The target is a YybH family protein from Pseudonocardiaceae.

Target sequence: MTTIGAVSAPPDFLAILDRVAVALDAIVAGDPGPYAALWADIDDVTLYGAWGTTERGHERVTRTFTWVASRFSDGTMEPPEYTVVVVSGGLGLTVGVERGVARVDGGPLQPITLRVTHGFRLLDGRWWLTHRHADHPPVDQRTL

Starting binder sequence: SSSDDSDEEDYREIVKFLQKHAGDPTFRRRYRPIAARQYRLALARRADPELLEELREAVSRYVSPEELAEVER

Modelled complex:
Amino acid sequence: MTTIGAVSAPPDFLAILDRVAVALDAIVAGDPGPYAALWADIDDVTLYGAWGTTERGHERVTRTFTWVASRFSDGTMEPPEYTVVVVSGGLGLTVGVERGVARVDGGPLQPITLRVTHGFRLLDGRWWLTHRHADHPPVDQRTL
Amino acid sequence: SSSDDSDEEDYREIVKFLQKHAGDPTFRRRYRPIAARQYRLALARRADPELLEELREAVSRYVSPEELAEVER
Repeated sequence: MTTIGAVSAPPDFLAILDRVAVALDAIVAGDPGPYAALWADIDDVTLYGAWGTTERGHERVTRTFTWVASRFSDGTMEPPEYTVVVVSGGLGLTVGVERGVARVDGGPLQPITLRVTHGFRLLDGRWWLTHRHADHPPVDQRTL
Repeated sequence: SSSDDSDEEDYREIVKFLQKHAGDPTFRRRYRPIAARQYRLALARRADPELLEELREAVSRYVSPEELAEVER
């Protein structure tokens, strides 16, 4: 079994990743609050969301999380599976997969799988989310 | 008001999450490392004593008494 744990990260960065896990579980249950609270209140935060949303700035990004959460109910998320965790200077980067289940728009429970890149900045002694890029992974064409 | 207020809100969200899932053995297993780390960090940062007690109670549902004692060491 190979893990990404060989990459060194400060304890306070790892602790923010824990809060990301908690927040993603909340959002698929319809509660955007914990996730929105992790984002820096600055102009240069960005979202390229899995639902096709493109937003810049704290207000637009967090308003979009409210819309995303409103589509989800009855959901739960596993802790993200990270393939990359890198911290360098005041920048952090994670690459991984988010998996869970939820109802979308009141439909049946369905699996949720997203490929996700998150960017982070250290601002005033605390790590903040500043970027999310995610997709619903298509079928890998090499397997057809 | 102070930066301590935002830290308290963060820990209350963690307590809420841990208690929400504490009845599911699979989730307890998956989230055990997160529970342990958050409690260790809260101790190191000298979080409010009442909040530490609430967090300890929630975390105790995820880790063994031996692991809990080790975190507090």

All structures and binding outcomes here are computed predictions, not measurements.

## Candidate 1: position 45

The binder's Arg45, in helix 2, sits near the like-charged Arg19 of the target. With Arg45 to Tyr, is binding predicted to be tighter or looser than in the starting design?

Prediction: Looser. Tyr45 finds no steady contact with the target. Removing a repulsion might seem helpful, and the contacts do not explain the loss. The starting design remains the best so far.

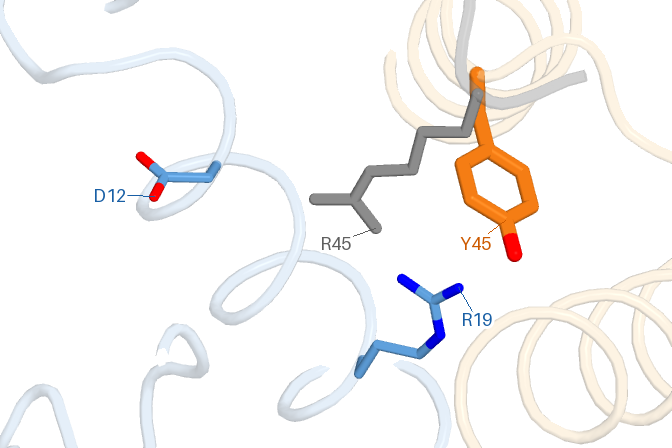
Arg45 to Tyr near target Asp12 and Arg19, with the old side chain gray, the new one orange and target residues blue. Throughout, dashed lines are the polar contacts of just the one model drawn; the text goes by what most predictions agree on, which may be fewer bonds.

## Candidate 2: position 37

Arg37, also in the binder's helix 2, packs against target Leu14 and forms a salt bridge with Asp18. Is Arg37 to Tyr expected to be beneficial, detrimental or neutral?

Prediction: Strongly detrimental. No reliable bound arrangement emerges. Tyrosine is uncharged, so it cannot replace the salt bridge, which may be part of the problem.

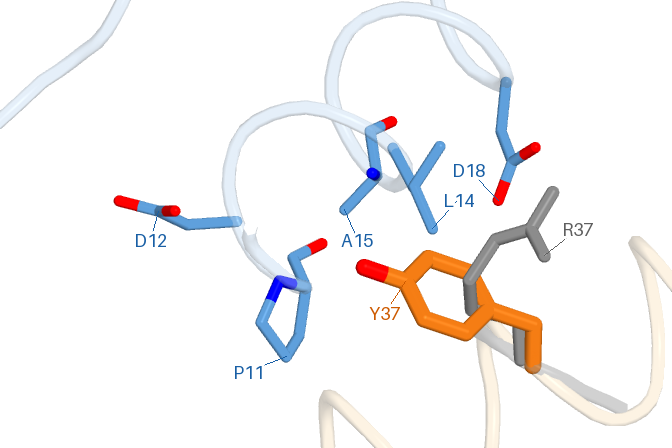
Arg37 to Tyr, overlaid on the earlier pose, near target Leu14, Ala15 and Asp18.

## Candidate 3: position 37

Tryptophan offers a broad ring system where the binder's Arg37 meets target Leu14 and Asp18. Does Arg37 to Trp undermine the modelled binding of the best design so far?

Prediction: Yes, severely. The binder cannot be placed with confidence. Extra hydrophobic surface apparently does not substitute for arginine's pairing with Asp18.

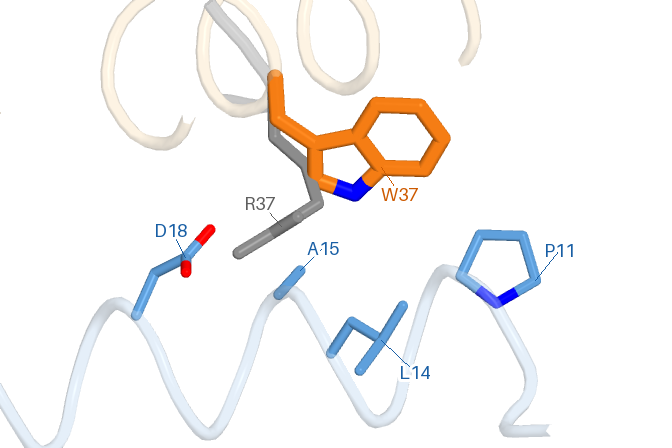
Arg37 to Trp, overlaid on the earlier pose, beside target Leu14, Ala15 and Asp18.

## Candidate 4: positions 17, 30, 31 and 41

This candidate combines Phe17 to Ile, Arg30 to Asn, Tyr31 to Phe and Leu41 to Lys. Phe17, in helix 1, rests against target Val22 and Asp25. In helix 2, Arg30 lies along the target's Glu78 and Pro79, forming a salt bridge with Glu78. Tyr31 hydrogen-bonds to the target's Met77 backbone and touches Pro79, while Leu41 covers target Ala15. Does the set weaken or strengthen the predicted grip?

Prediction: It weakens it greatly, leaving the binding pose uncertain. Losing Arg30's charge and Tyr31's hydroxyl could loosen the hold on the target's loop, but no single mutation can be blamed.

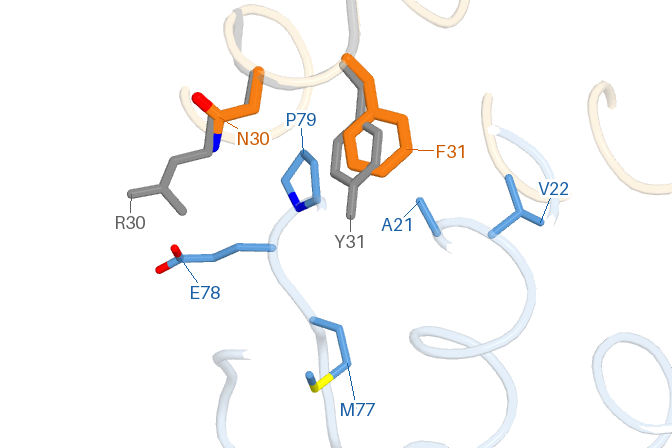
Tyr31 to Phe and Arg30 to Asn, overlaid on the earlier pose, near target Met77, Glu78 and Pro79.

## Candidate 5: position 37

Arg37 to Lys keeps a positive charge where the binder meets target Leu14 and Asp18. Does it improve predicted binding?

Prediction: No, binding is far worse, with no dependable pose. Charge alone seems insufficient. Arginine reaches farther than lysine, and its flat guanidinium group can grip both oxygens of a carboxylate, a combination that lysine, tyrosine and tryptophan all lack.

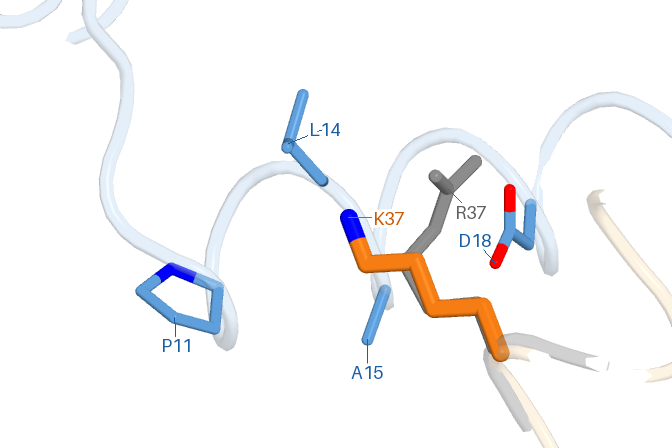
Arg37 to Lys, overlaid on the earlier pose, near target Leu14 and Asp18.

## Candidate 6: position 71

Val71, in the binder's helix 4, has no lasting contact with the target. Does computed binding get worse or better with Val71 to Ile?

Prediction: Better. Ile71 also stays clear of the target, so the contacts offer no explanation. The larger side chain might improve the binder's own packing. This candidate becomes the best design so far.

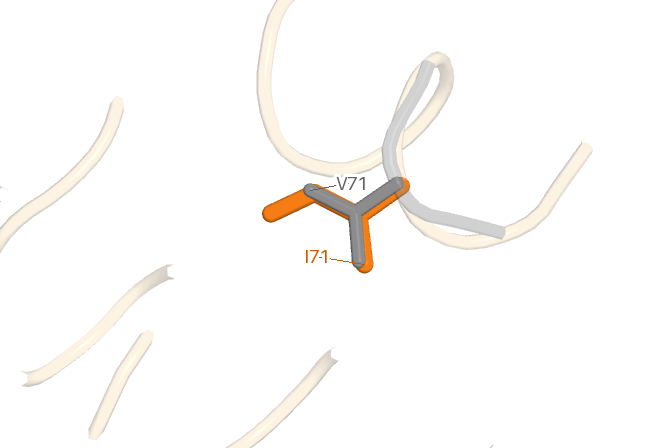
Val71 to Ile, with no target residue close enough to draw.

## Candidate 7: positions 6, 7, 10 and 37

The mutations are Ser6 to Val, Asp7 to Glu and Asp10 to Arg in helix 1, plus Arg37 to Gln. Ser6 grazes target Arg126, and Asp7 has no regular partner. Asp10 packs against target Arg19 and forms salt bridges with it and Arg126, while Arg37 holds target Leu14 and Asp18. Is the candidate expected to bind more tightly or more loosely than the best design so far?

Prediction: Much more loosely, and no trustworthy pose is found. Arg10 would bring positive charge toward the target's arginines, and Gln37 cannot form a salt bridge. Either could contribute.

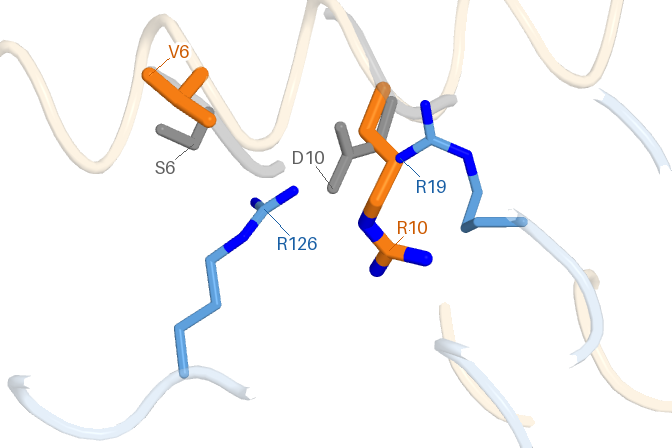
Asp10 to Arg and Ser6 to Val, overlaid on the earlier pose, near target Arg19 and Arg126.

## Candidate 8: position 10

Asp10 to Tyr puts a neutral ring in place of the binder's acid facing target Arg19 and Arg126. Which label fits the expected effect: beneficial, detrimental or neutral?

Prediction: Detrimental, by a wide margin. Tyr10 packs against Arg19 and hydrogen-bonds to its backbone, but the salt bridges are gone. In this sequence, the ring apparently cannot make up for the lost charge pairing.

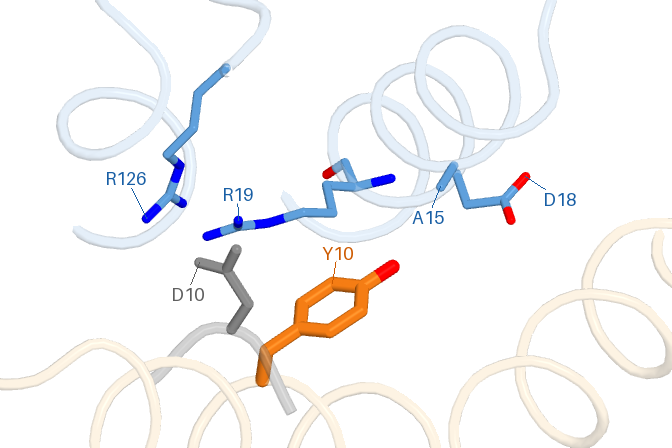
Asp10 to Tyr among target Asp18, Arg19 and Arg126.

## Candidate 9: position 34

Ile34, in the binder's helix 2, leans on target Asp18. Does Ile34 to Arg undermine the predicted binding of the best design so far?

Prediction: Yes, it does. Arg34 keeps the packing and adds a salt bridge with Asp18, and binder Lys20 and Phe27 gain contacts with target Gly75 and Pro79, respectively. However, binder Arg30 stops packing against Glu78 and Pro79, Tyr31 loses its bond to Met77, and Glu13 nears the target's like-charged Asp31. These disturbances may outweigh the gains.

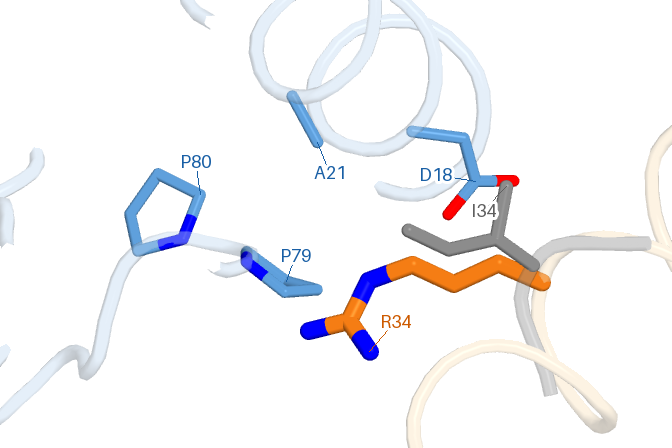
Ile34 to Arg near target Asp18, Ala21 and Pro79.

## Candidate 10: positions 7, 17, 21 and 37

Here Asp7 to Gln, Phe17 to Tyr, His21 to Tyr and Arg37 to Lys come together. Asp7 is free of steady contacts, and Phe17 covers target Val22 and Asp25. His21, in helix 1, touches and hydrogen-bonds to Asp25, while Arg37 engages target Leu14 and Asp18. Is the modelled grip weakened or strengthened?

Prediction: Greatly weakened, with no convincing placement of the binder. Arg37 to Lys has this effect alone, so the result says little about the other mutations.

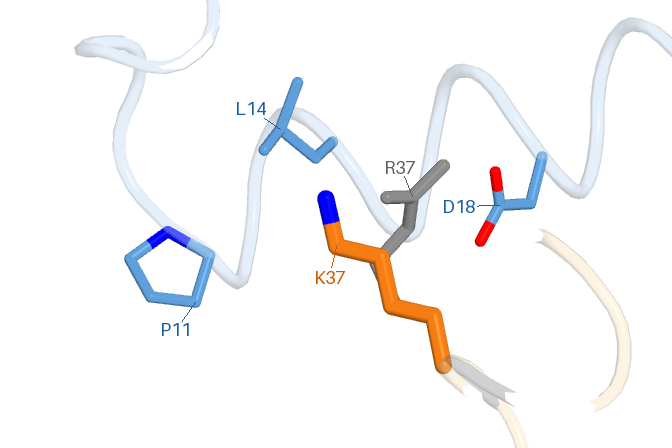
Arg37 to Lys, overlaid on the earlier pose, with target Pro11, Leu14 and Asp18.

## Candidate 11: position 38

Gln38, in the binder's helix 2, packs against target Asp18 and hydrogen-bonds to it and to the Ala15 backbone. Does Gln38 to His make for better computed binding?

Prediction: No, far worse, and the pose becomes unreliable. Histidine can form hydrogen bonds too, but its shorter, stiffer side chain may fit this spot poorly.

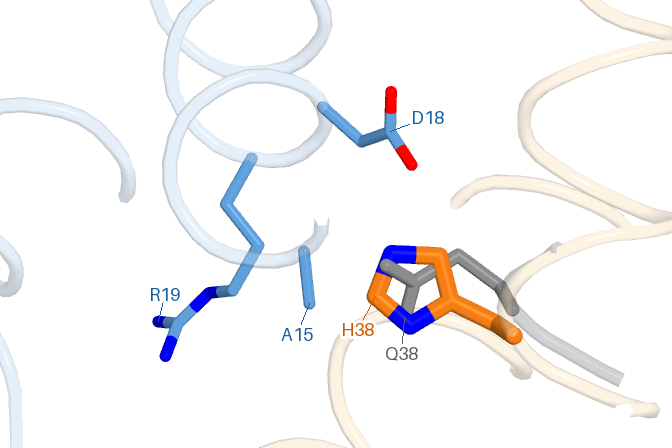
Gln38 to His near target Ala15, Asp18 and Arg19.

## Candidate 12: position 17

Phe17 to Ile, now alone, changes the binder side chain lying against target Val22 and Asp25. Should we expect worse or better binding?

Prediction: Most likely neither. Ile17 touches the same residues, suggesting that a hydrophobic side chain serves here without being aromatic. Neighboring contacts shift both ways: binder Lys20 bonds to the target's Gly75 backbone, for example, while Asp10 loses its salt bridge with target Arg126. Phe17 stays for now.

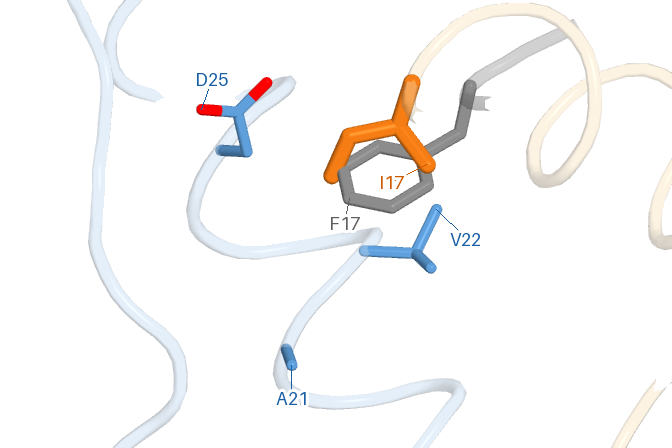
Phe17 to Ile against target Ala21, Val22 and Asp25.

## Candidate 13: positions 6, 13, 31 and 41

This set is Ser6 to Trp, Glu13 to Asp, Tyr31 to Trp and Leu41 to Ile. Ser6 brushes target Arg126, Glu13 in helix 1 brushes target Val22 and Pro34, and Leu41 only just reaches target Ala15. Tyr31 bonds to the target's Met77 backbone and rests on Glu78 and Pro79. Is predicted binding tighter or looser than in the best design so far?

Prediction: Far looser, despite added packing. Trp6 lies against target Leu38 and Arg126, Trp31 extends to target Ala21 and Val22, and Ile41 settles onto Ala15. Asp13 remains marginal. The lost hydrogen bond to Met77 is a plausible cause, though it is not tested alone.

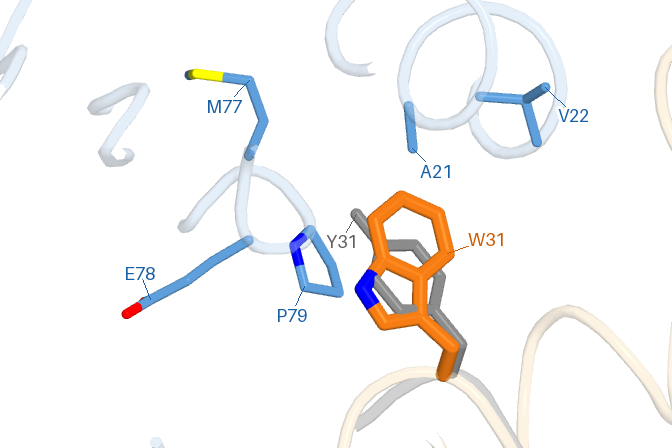
Tyr31 to Trp among target Ala21, Val22, Met77, Glu78 and Pro79.

## Candidate 14: position 27

Phe27, in the binder's helix 2, makes only glancing contact with target Asp25 and Met77. Is Phe27 to Met predicted to be beneficial, detrimental or neutral?

Prediction: Beneficial. Met27 just skims target Thr76 and Met77, so the contacts reveal little. A flexible chain may sit more easily beside this loop than a rigid ring. Met27 joins Ile71 in the best design so far.

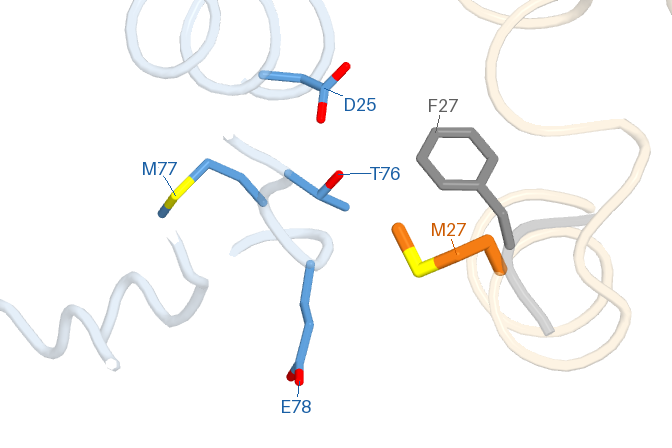
Phe27 to Met beside target Asp25, Thr76, Met77 and Glu78.

## Candidate 15: position 13

The binder's Glu13 now packs against target Pro34. Does Glu13 to Thr undermine the computed binding?

Prediction: No, it keeps pace. Thr13 retains the Pro34 contact, although binder Asp10 loses its salt bridge with target Arg126. Position 13 seems not to need a charge. The mutation is not kept.

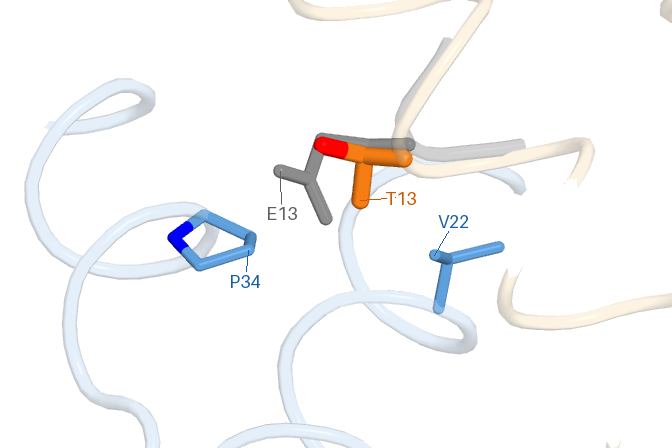
Glu13 to Thr near target Val22 and Pro34.

## Candidate 16: positions 6, 9, 10 and 17

Helix 1 receives Ser6 to Glu, Glu9 to Arg, Asp10 to Tyr and Phe17 to Met. Ser6 currently hydrogen-bonds to target Arg126, and Glu9 has no consistent partner. Asp10 pairs with target Arg19 and Arg126, and Phe17 sits on target Val22 and Asp25. Do these mutations weaken or strengthen the expected grip?

Prediction: They strengthen it. Glu6 forms a salt bridge with Arg126, Tyr10 packs against Arg19, Met17 preserves the Val22 and Asp25 contacts, and Arg9 stays unengaged. Binder Lys20 also draws against target Asp25 and Thr76, bonding to the Asp25 backbone.

Asp10 to Tyr fares badly alone in candidate 8, so Glu6 may compensate by taking over the pairing with Arg126. No mutation can be credited individually, and all four enter the best design so far.

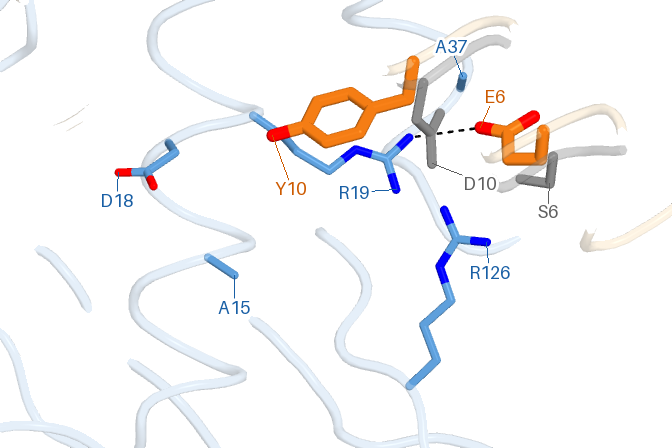
Asp10 to Tyr and Ser6 to Glu near target Arg19 and Arg126.

## Candidate 17: positions 10, 13, 34 and 38

The mutations are Tyr10 to Trp, Glu13 to Leu, Ile34 to Arg and Gln38 to Phe. Tyr10 touches target Arg19, Glu13 touches target Pro34, and Ile34 spans target Asp18 and Pro79. Gln38 packs against Asp18 and hydrogen-bonds to it. Does predicted binding improve?

Prediction: No, it stays about the same. Trp10 spreads across target Arg19, Val22, Pro34 and Leu38, and Leu13 keeps Pro34. Arg34 adds a salt bridge with Asp18, while Phe38 trades its hydrogen bond for packing on Val22. Binder Lys20 loses its bond to the target's Asp25 backbone. Gains and losses may cancel, and the set is left behind.

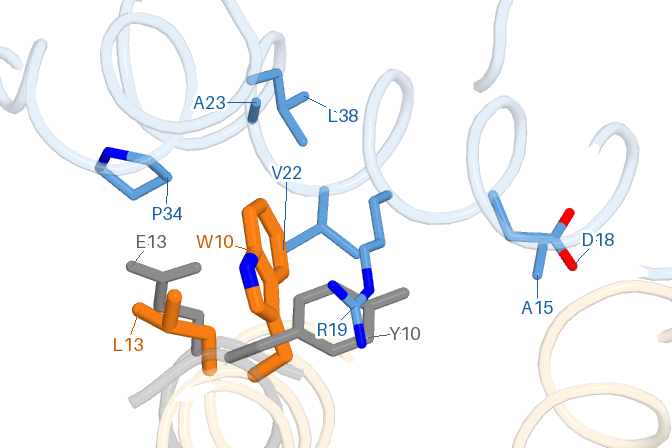
Tyr10 to Trp and Glu13 to Leu near target Arg19, Val22, Pro34 and Leu38.

## Candidate 18: position 20

Lys20, in the binder's helix 1, forms a salt bridge with target Asp25, hydrogen-bonds to the Asp25 and Gly75 backbones, and packs against Asp25 and Thr76. Does modelled binding get worse or better with Lys20 to Leu?

Prediction: Much worse. Leu20 hardly reaches Asp25. Short and nonpolar, it can serve neither the carboxylate nor the backbone oxygens, which probably explains the drop.

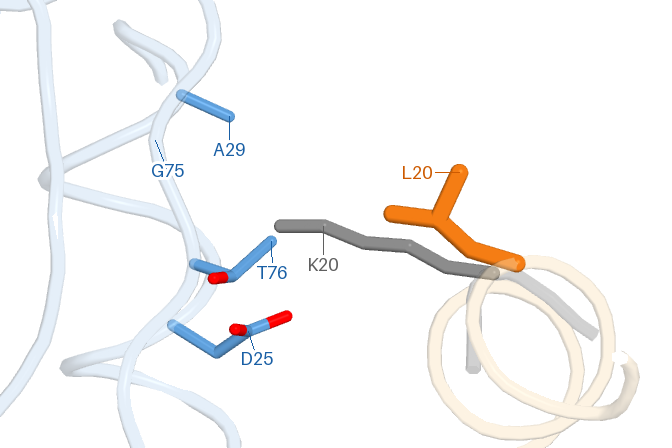
Lys20 to Leu near target Asp25, Gly75 and Thr76.

## Candidate 19: position 61

Arg61, in the binder's helix 3, has no persistent target contact. With Arg61 to Ser, is binding computed to be tighter or looser than in the best design so far?

Prediction: Neither, it binds about as well. Ser61 likewise stays off the target, consistent with the lack of effect. Arg61 is retained.

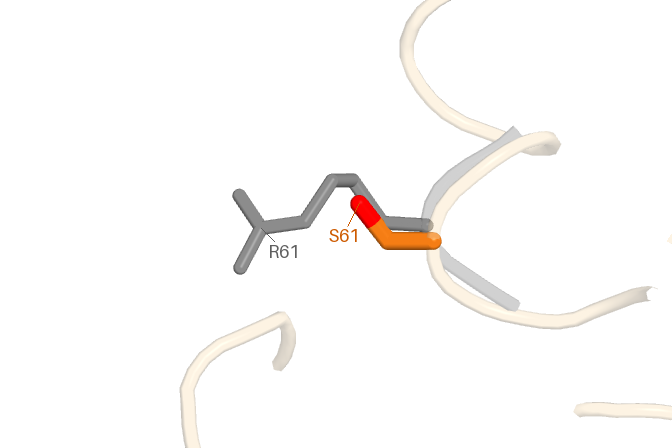
Arg61 to Ser, with no target residue near enough to show.

## What the predictions favor

The best design overall is candidate 16, carrying Ser6 to Glu, Glu9 to Arg, Asp10 to Tyr, Phe17 to Met, Phe27 to Met and Val71 to Ile. It is predicted to bind far better than the starting design, with a confidently modelled interface.

Final binder sequence: SSSDDEDERYYREIVKMLQKHAGDPTMRRRYRPIAARQYRLALARRADPELLEELREAVSRYVSPEELAEIER

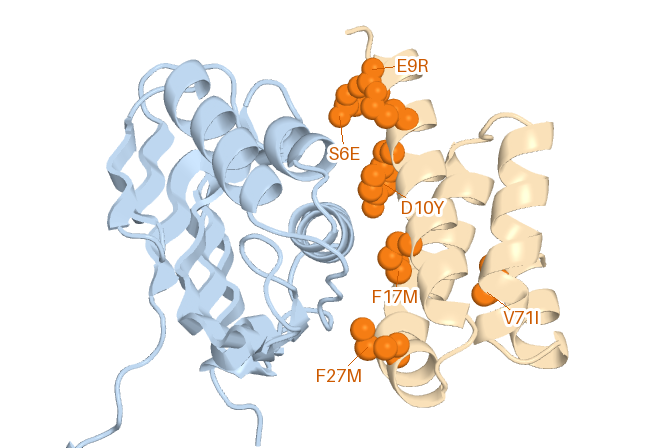
The final complex, with the target pale blue, the binder pale orange and side chains that differ from the start as orange spheres.

The predictions favor precise polar partners for the acids on the target's helix. Target Asp18 is best served by binder Arg37, with Gln38 hydrogen-bonding alongside. Target Asp25 takes binder Lys20, which also reaches Gly75, and His21. On the target's loop, the favored design keeps Arg30 against Glu78 and Tyr31 bonded to the Met77 backbone, though these are changed only in combinations. Near target Arg19 and Arg126, it pairs a ring at binder position 10 with an acid at position 6.

Hydrophobic packing surrounds these anchors. Binder position 17 accepts several nonpolar side chains against target Val22, position 27 prefers methionine to phenylalanine, and Ile34 and Leu41 cover target Asp18 and Ala15, respectively.

The predictions argue against replacing binder Arg37, even with lysine, and against leucine at 20, histidine at 38, tyrosine at 45, arginine alone at 34, or removing the acid at 10 without another nearby. Extra bulk or a new salt bridge is no assurance of better predicted binding, especially when it displaces existing polar contacts.